# Designing a helical minibinder against an ArsR-type helix-turn-helix protein

The binder covers a largely helical surface of the target, an HTH arsR-type domain-containing protein. Phenylalanine, isoleucine and methionine side chains form a nonpolar patch there, with charged residues around its rim. The 64-residue binder has three helices and rests mainly its second and third against this patch.

Target sequence: MLIDILISKVRVKIFELFLGLPGQSYHVREIVRRVGEEINAVRRELARLEKTGFVQSEWRANRRYYSVKRDFIFLPEFLSMINKNIGLGGAIIKNRAKLGKISFAMLSGSFVKGKPYNQNDIDLFVVGTIVLPELSSIIKEEEARRNREINFTPMTDEEFNFRKNRRDPFVLNILSKPRVMLIGEEEELVKL

Starting binder: QSEAERVIEELERRIREHGDEISRSEMQRIMKRLLRAAIKRPDDDDYEVIILVLAFWEEWLEAQ

Backbone model:
């Protein structure tokens, strides 16, 4: 039965590497260094993942580089799931009790569907009474990991409901975009 | 029962019911629908779902 299949720790680490930063391309030695596993084990896993269509490779000079295939059929679903488990989204969920009374938290922008980074896209939208120093610390870690700014928008429950009820263009634009819900129910977030 | 276990059980059930008749495009559609349902469940074992779904996909491709 598939549930009895041993989960390779090498494969898990490769998933975290590629899905955590899906726009990156790595040569094999970089993958070995970042994953911290034996090179032949890494090579075997990369070859297997390439056969599934999850990654692709190309030669640049004398080095073989791997990256996520952007058209991998399950990539959007995998990105949505991984973003709840690692990085910014995982940290928000794990530290929820320290972050205040959050009614909704969602990821958007390049965190969803593998979209390219756009500095005008909102990456994180949070509604509630927020302990900003704690949330800012989590955001700073993600900014360091991605080497870019995270476009974060906080809003109180009162402000959100007021602007939503008046069909404020800023709020409606946020609600029109694809998202990963971290906290709260999507149906309650989007209803007018 | 974990969401990963539910996904795998459903995939196994469909294989039993359809046997050798499941096309690649049909399997992809089934797997995407199951993944999207799993995404909607909060505080689930999403990471385990990803790993098991890809392992299933790998095995299915090799059997073709």
């Amino acid at each position: 039965m598939l549930i009895d299949i041993l989960i390779s720790k090498v494969r898990v680490k490769i998933f975290e590497l590629f899905l955590g930063l899906p726009g990156q391309s790595y040569h094999v030695r970089e993958i070995v260094r970042r994953v911290g596993e034996e090179i032949n084990a890494v090579r075997r896993e990369l070859a297997r993942l390439e056969k599934t269509g999850f990654v692709q490779s190309e030669w640049r000079a004398n080095r073989r580089y791997y990256s996520v295939k952007r058209d991998f059929i399950f990539l959007p679903e995998f990105l949505s799931m991984i973003n709840k488990n690692i990085g910014l989204g995982g940290a928000i969920i794990k530290n929820r009790a320290k972050l205040g009374k959050i009614s909704f938290a969602m990821l958007s922008g390049s965190f969803v569907k593998g979209k390219p980074y756009n500095q005008n896209d909102i990456d994180l939208f949070v509604v509630g009474t927020i302990v900003l120093p704690e949330l800012s610390s989590i955001i700073k870690e993600e900014e360091a990991r991605r080497n870019r700014e995270i476009n974060f928008t906080p809003m109180t429950d009162e402000e959100f409901n007021f602007r939503k009820n008046r069909r404020d263009p800023f709020v409606l634009n946020i609600l029109s975009k694809p998202r990963v819900m971290l906290i709260g129910e999507e149906e309650e977030l989007v209803k007018l | 029962q974990s969401e990963a276990e539910r996904v795998i059980e459903e995939l196994e059930r469909r294989i039993r019911e359809h046997g050798d008749e499941i096309s690649r495009s049909e399997m992809q559609r089934i797997m995407k629908r199951l993944l999207r349902a799993a995404i909607k469940r909060p505080d689930d074992d999403d990471y385990e779902v990803i790993i098991l779904v890809l392992a299933f996909w790998e095995e299915w491709l090799e059997a073709q």

All structures and binding effects here come from computation, not experiment. Each design is compared with the parent sequence, the best one found up to that point. Mutations are always in the binder, and target residues are identified as such.

## 1. E12->Q

E12, in helix 1, only grazes target M1. Replacing it with glutamine has no appreciable predicted effect, and the parent stays. Q12 finds no lasting partner, which suggests that the charge here matters little.

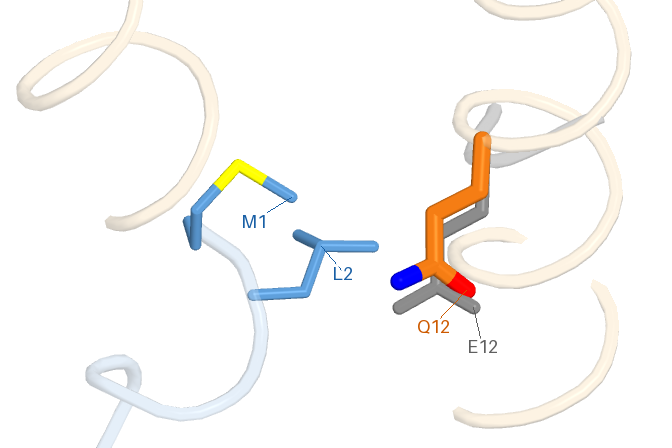
E12->Q near target M1 and L2, with the old side chain gray, the new one orange and target residues blue. Each close-up shows one of several predicted models, with close polar atoms joined by dashes; some don't hold up in repeat predictions, and the text doesn't count them.

## 2. E5->K

E5, also in helix 1, brushes target I3. The calculation is indifferent to reversing its charge, so the mutation is not kept. K5 makes no persistent contact, as expected of a peripheral position.

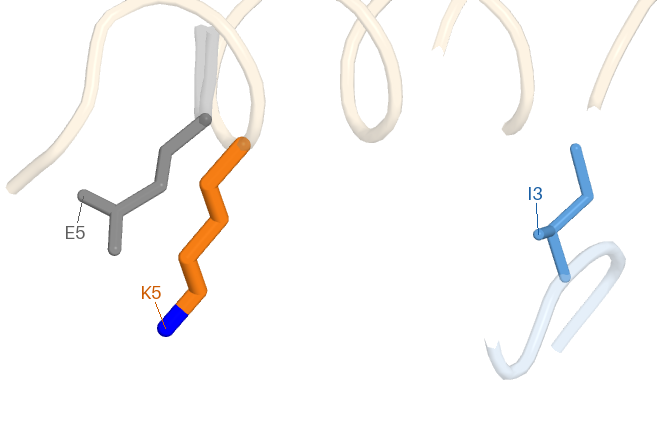
E5->K beside target I3.

## 3. R36->F

R36, in helix 2, lies against target E77 and forms a salt bridge with it. The mutation is computed to be unfavorable and is dropped. F36 scarcely reaches E77, and binder K32 also stops packing against that glutamate. An aromatic ring is probably a poor substitute for a positive charge beside a carboxylate.

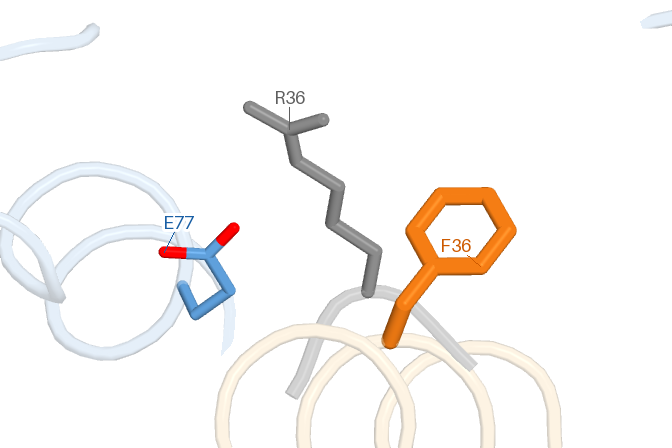
R36->F opposite target E77.

## 4. I39->H/D46->F

I39, in helix 2, rests on target E77, S80 and M81, with a backbone hydrogen bond to target K84. D46, early in helix 3, touches target M81 and pairs with the charge of K84.

The calculation disfavors this design, and the parent remains. F46 reaches target I82, N85 and I86, but H39 loses steady contact, and binder V53 and L54 come away from target F78. The lost packing may outweigh the gain, though the two mutations cannot be judged separately.

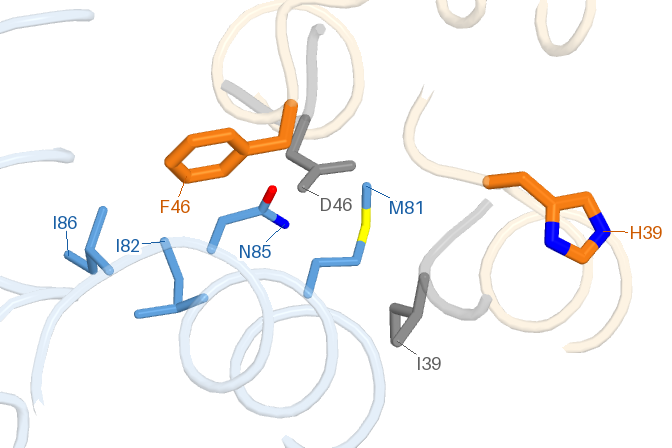
I39->H/D46->F near target M81, I82, N85 and I86, with the old binder laid onto the new pose.

## 5. E12->D/A38->L

E12 lightly touches target M1, while A38, in helix 2, skims target M81 and K84. Together the mutations are predicted to impair binding and are discarded. D12 settles against target L2, and L38 still hardly meets M81. These contacts do not explain the decline.

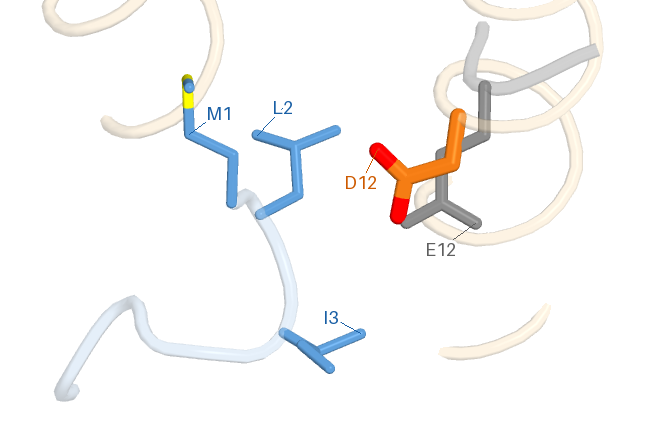
E12->D near target M1, L2 and I3.

## 6. D46->L

Here D46, with its contact to target M81 and salt bridge to target K84, changes alone. The result is computed to be neutral, leaving the parent in place. L46 stays on M81 and makes a backbone hydrogen bond to target N85, while binder Y47 loses its hydrogen bond to target E16. The K84 salt bridge appears replaceable.

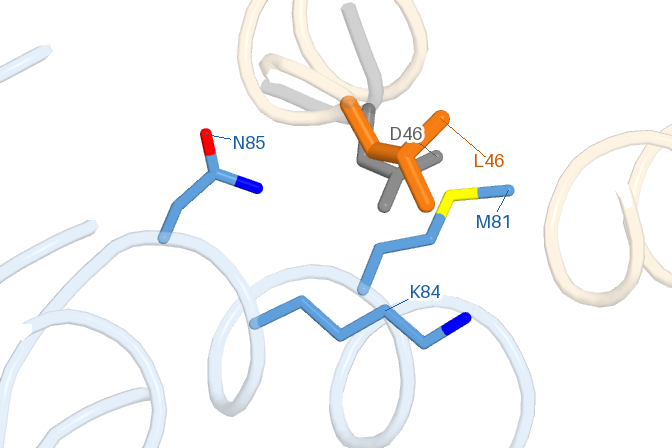
D46->L among target M81, K84 and N85.

## 7. M31->Q

M31, in helix 2, leans on the ring of target F74. Glutamine is strongly disfavored by the calculation and is rejected. The binder can no longer be placed with confidence, so there are no new contacts to interpret. The two side chains are similar in size, which suggests that this position needs to be nonpolar, whether for meeting F74 or for holding the binder's fold.

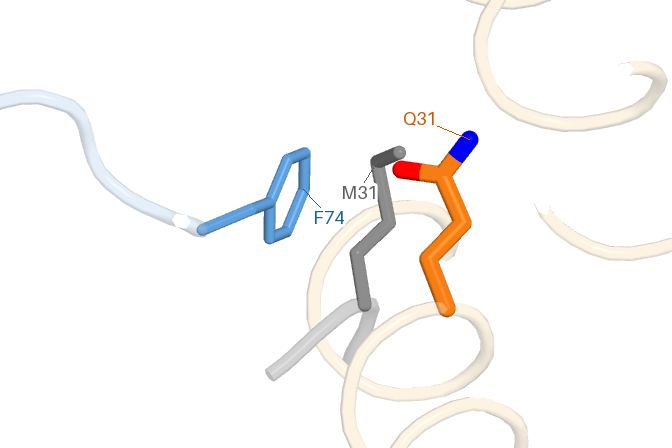
M31->Q next to target F74.

## 8. R36->M/E58->A

R36 pairs with target E77. Across the interface, E58 in helix 3 forms salt bridges with target R11 and R48 and touches target T52.

This pair is predicted to impair binding severely and is not retained. M36 still lies against E77 but has no charge, and A58 barely reaches R48 and T52. Losing charge pairs on both rims is the likely cause, although the share of each mutation is unknown.

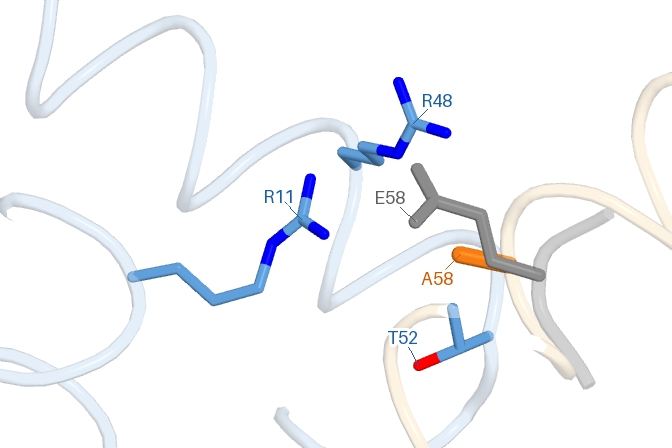
E58->A facing target R11, R48 and T52.

## 9. Y47->F/L54->I

Both positions are in helix 3. Y47 hydrogen bonds to target E16 and touches target I82 and N85. L54 sits among target F15, L49, T52, F54 and F78.

The combination is predicted to improve binding and becomes the parent sequence. F47 gives up the hydrogen bond but packs against target V12, F15, E16 and I82. I54 contacts target F15, T52, F72 and F78. Without its hydroxyl, the ring may suit the nonpolar patch better, and branched isoleucine may fit the aromatic cluster more closely. Either mutation, or both, could be responsible.

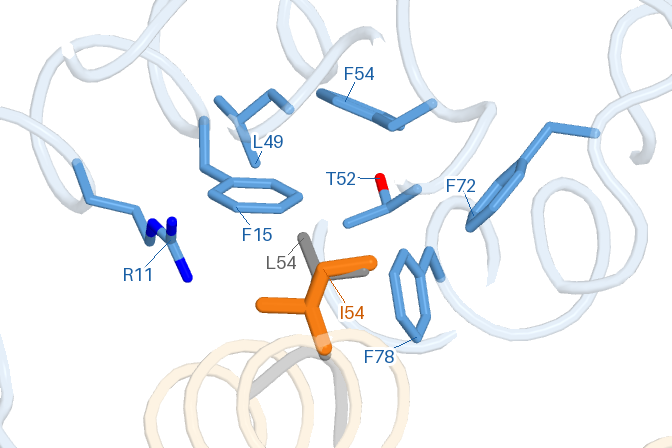
L54->I surrounded by target F15, L49, T52, F54, F72 and F78.

## 10. D46->P

The parent still has D46 against target M81 and paired with target K84. Proline is favored by the calculation and is carried forward alongside F47 and I54.

P46 packs on target M81, I82 and N85, and binder V53 gains target F74. The K84 salt bridge goes, as does one between binder K32 and target E77. Proline is well tolerated in a helix's first turn, where it can stiffen the backbone. Since leucine was neutral in the earlier parent, shape or rigidity may matter more than nonpolar character alone.

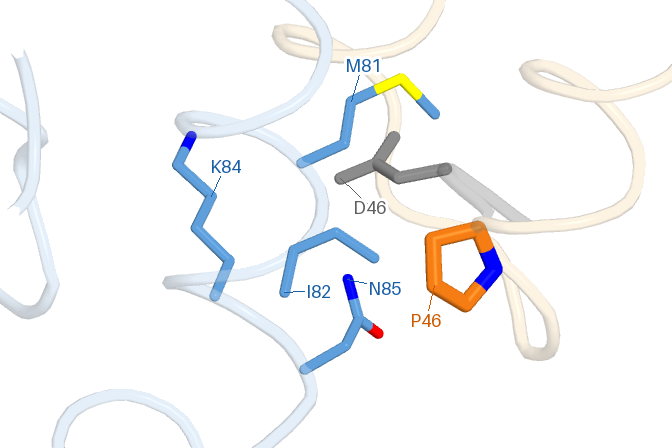
D46->P against target M81, I82, K84 and N85.

## 11. A4->V/W57->Y

A4, in helix 1, has no regular target contact. W57, in helix 3, packs on target T52 and F74 and donates a hydrogen bond to the T52 backbone.

The design is computed to be unfavorable and is set aside. Y57 touches target T52, F72 and F74 without that hydrogen bond, and V4 stays clear of the target. Either the lost bond or valine's weaker helix preference could contribute.

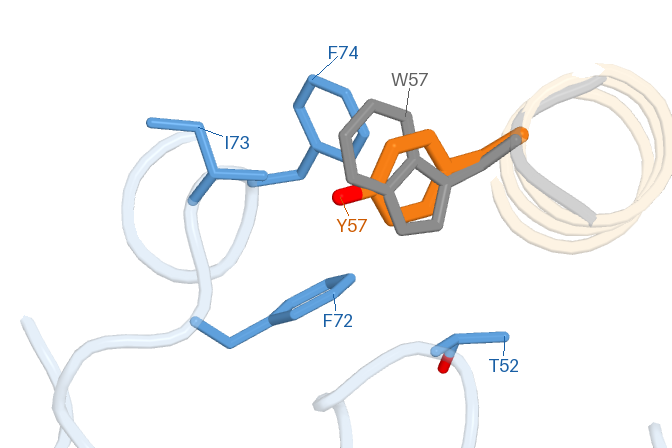
W57->Y near target T52, F72, I73 and F74.

## 12. E9->R

E9, in helix 1, makes no sustained contact with the target. Predicted binding is essentially unchanged with arginine, and the parent is kept. R9 finds no partner either, so its charge probably has little to act on.

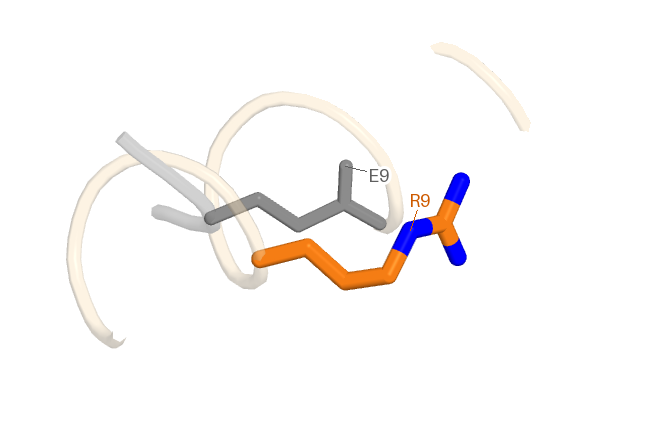
E9->R, with no target residue close enough to be drawn.

## 13. I50->L/L61->E

I50, in helix 3, nestles among target F15, F78 and I82. L61, farther along, grazes target K51 and T52.

The calculation disfavors the pair, so neither is kept. L50 retains those neighbors and adds target M81, but E61 makes no stable contact. Binder P46 loses target I82, and W57 loses its packing and hydrogen bond with target T52. Either mutation might have nudged helix 3 out of position.

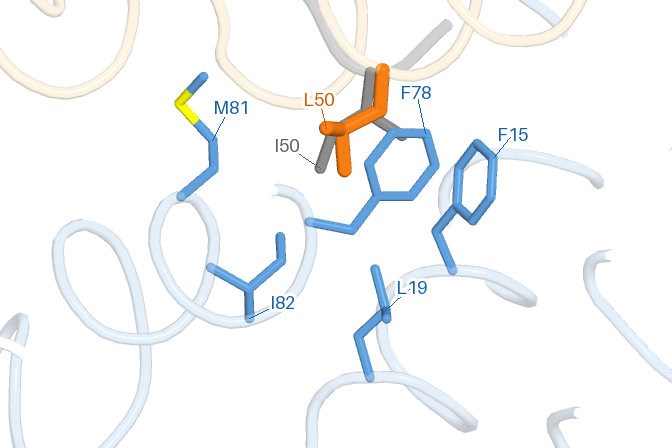
I50->L among target F15, L19, F78, M81 and I82.

## 14. A4->V/L35->G

A4 lies away from the target, whereas L35, in helix 2, packs against target F74, E77 and F78. These mutations are predicted to impair binding and are dropped. V4 again touches nothing steadily, and G35 only skims target E77 and M81. Glycine removes a central side chain and tends to destabilize helices, a plausible cause, but A4->V clouds the attribution.

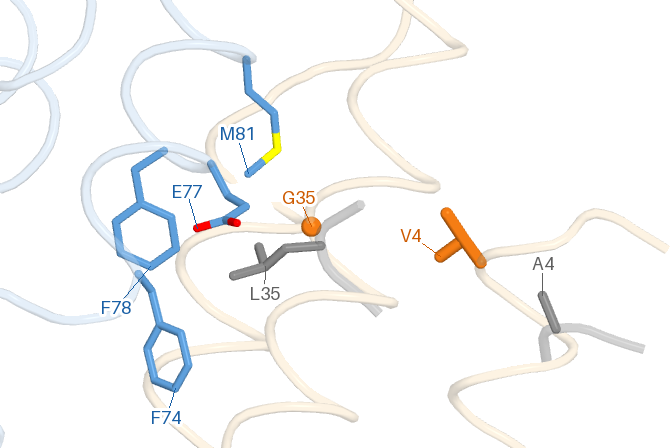
A4->V/L35->G, with target F74, E77, F78 and M81.

## 15. I50->A

I50, which contacts target F15, F78 and I82, now changes alone. Alanine is computed to be unfavorable, and isoleucine stays. A50 reaches only F78, while binder F47 loses target V12 and binder V53 loses target F74. A methyl group is probably too small to fill this space.

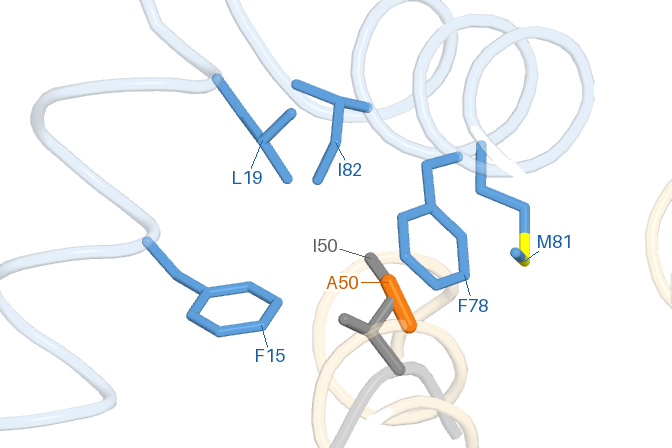
I50->A facing target F15, L19, F78, M81 and I82.

## 16. P42->L/W57->Y

P42, in the loop before helix 3, has no consistent target contact. W57 touches target F74 and hydrogen bonds to the backbone of target T52.

The calculation neither favors nor disfavors this design, so the parent stands. L42 reaches target M81 and N85, while Y57 keeps only F74 and binder I54 leaves target F78. The gains and losses may cancel.

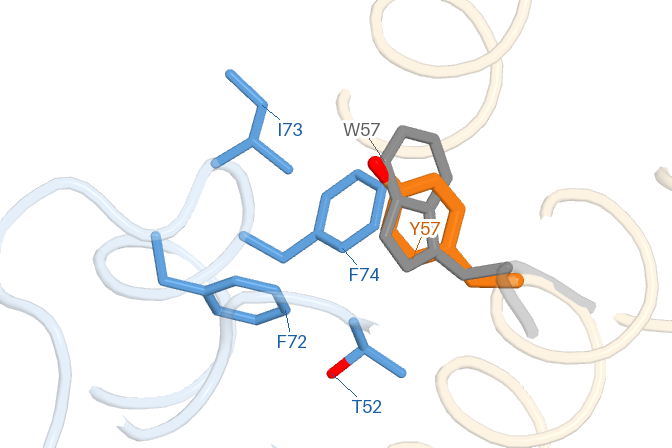
W57->Y beside target T52, F72, I73 and F74.

## 17. W57->Y

W57, with its contacts to target T52 and F74, is the only residue changed. The effect is computed to be neutral, and tryptophan is retained. Y57 keeps F74 but lacks the backbone hydrogen bond, which therefore seems dispensable. This points to A4->V, alone or combined with tyrosine, as the problem in design 11, and is further reason not to blame design 14 on glycine alone.

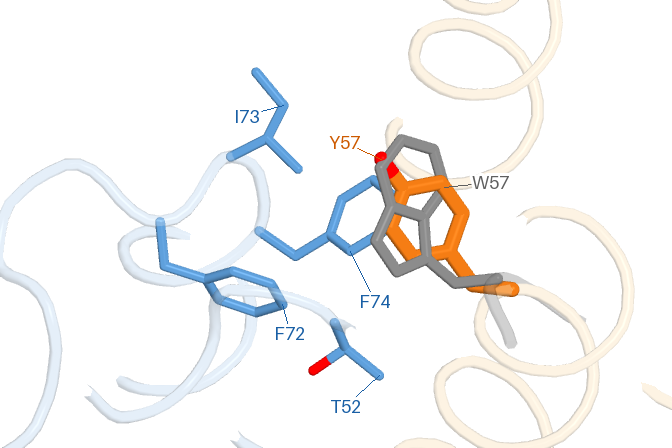
W57->Y alone, with target T52, F72, I73 and F74.

## What the target wants from a binder

The best sequence is design 10, carrying D46->P/Y47->F/L54->I. It has a confidently modelled interface and is predicted to bind better than the starting binder.

Final binder: QSEAERVIEELERRIREHGDEISRSEMQRIMKRLLRAAIKRPDDDPFEVIILVIAFWEEWLEAQ

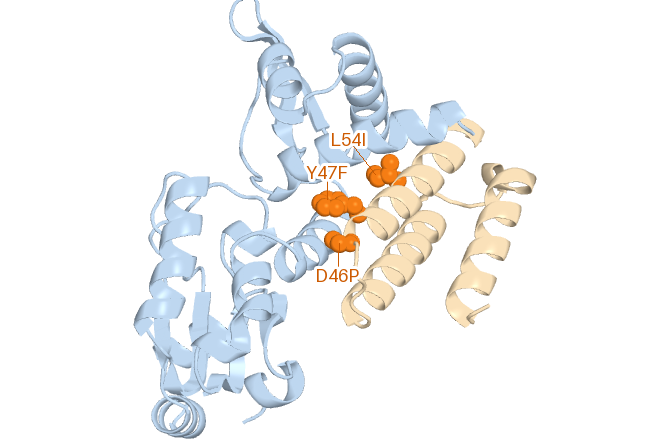
The final complex, with the target pale blue, the binder pale orange and the side chains that differ from the start as orange spheres.

The predictions favor nonpolar side chains over target F15, F74, F78, M81 and I82. Binder M31, L35 and I39 supply these from helix 2, and F47, I50, V53 and I54 from helix 3. The clearest evidence is for methionine over glutamine at 31 and isoleucine over alanine at 50, while F47 and I54 are supported only as a pair. Proline is favored at 46, and either tryptophan or tyrosine serves at 57.

At the rim, the calculations favor keeping binder R36 opposite target E77 and, on less direct evidence, binder E58 opposite target R11 and R48. They argue against stripping these charges, shrinking central side chains or making them polar. Changing the charge at binder position 5, 9 or 12 alone brings no predicted gain.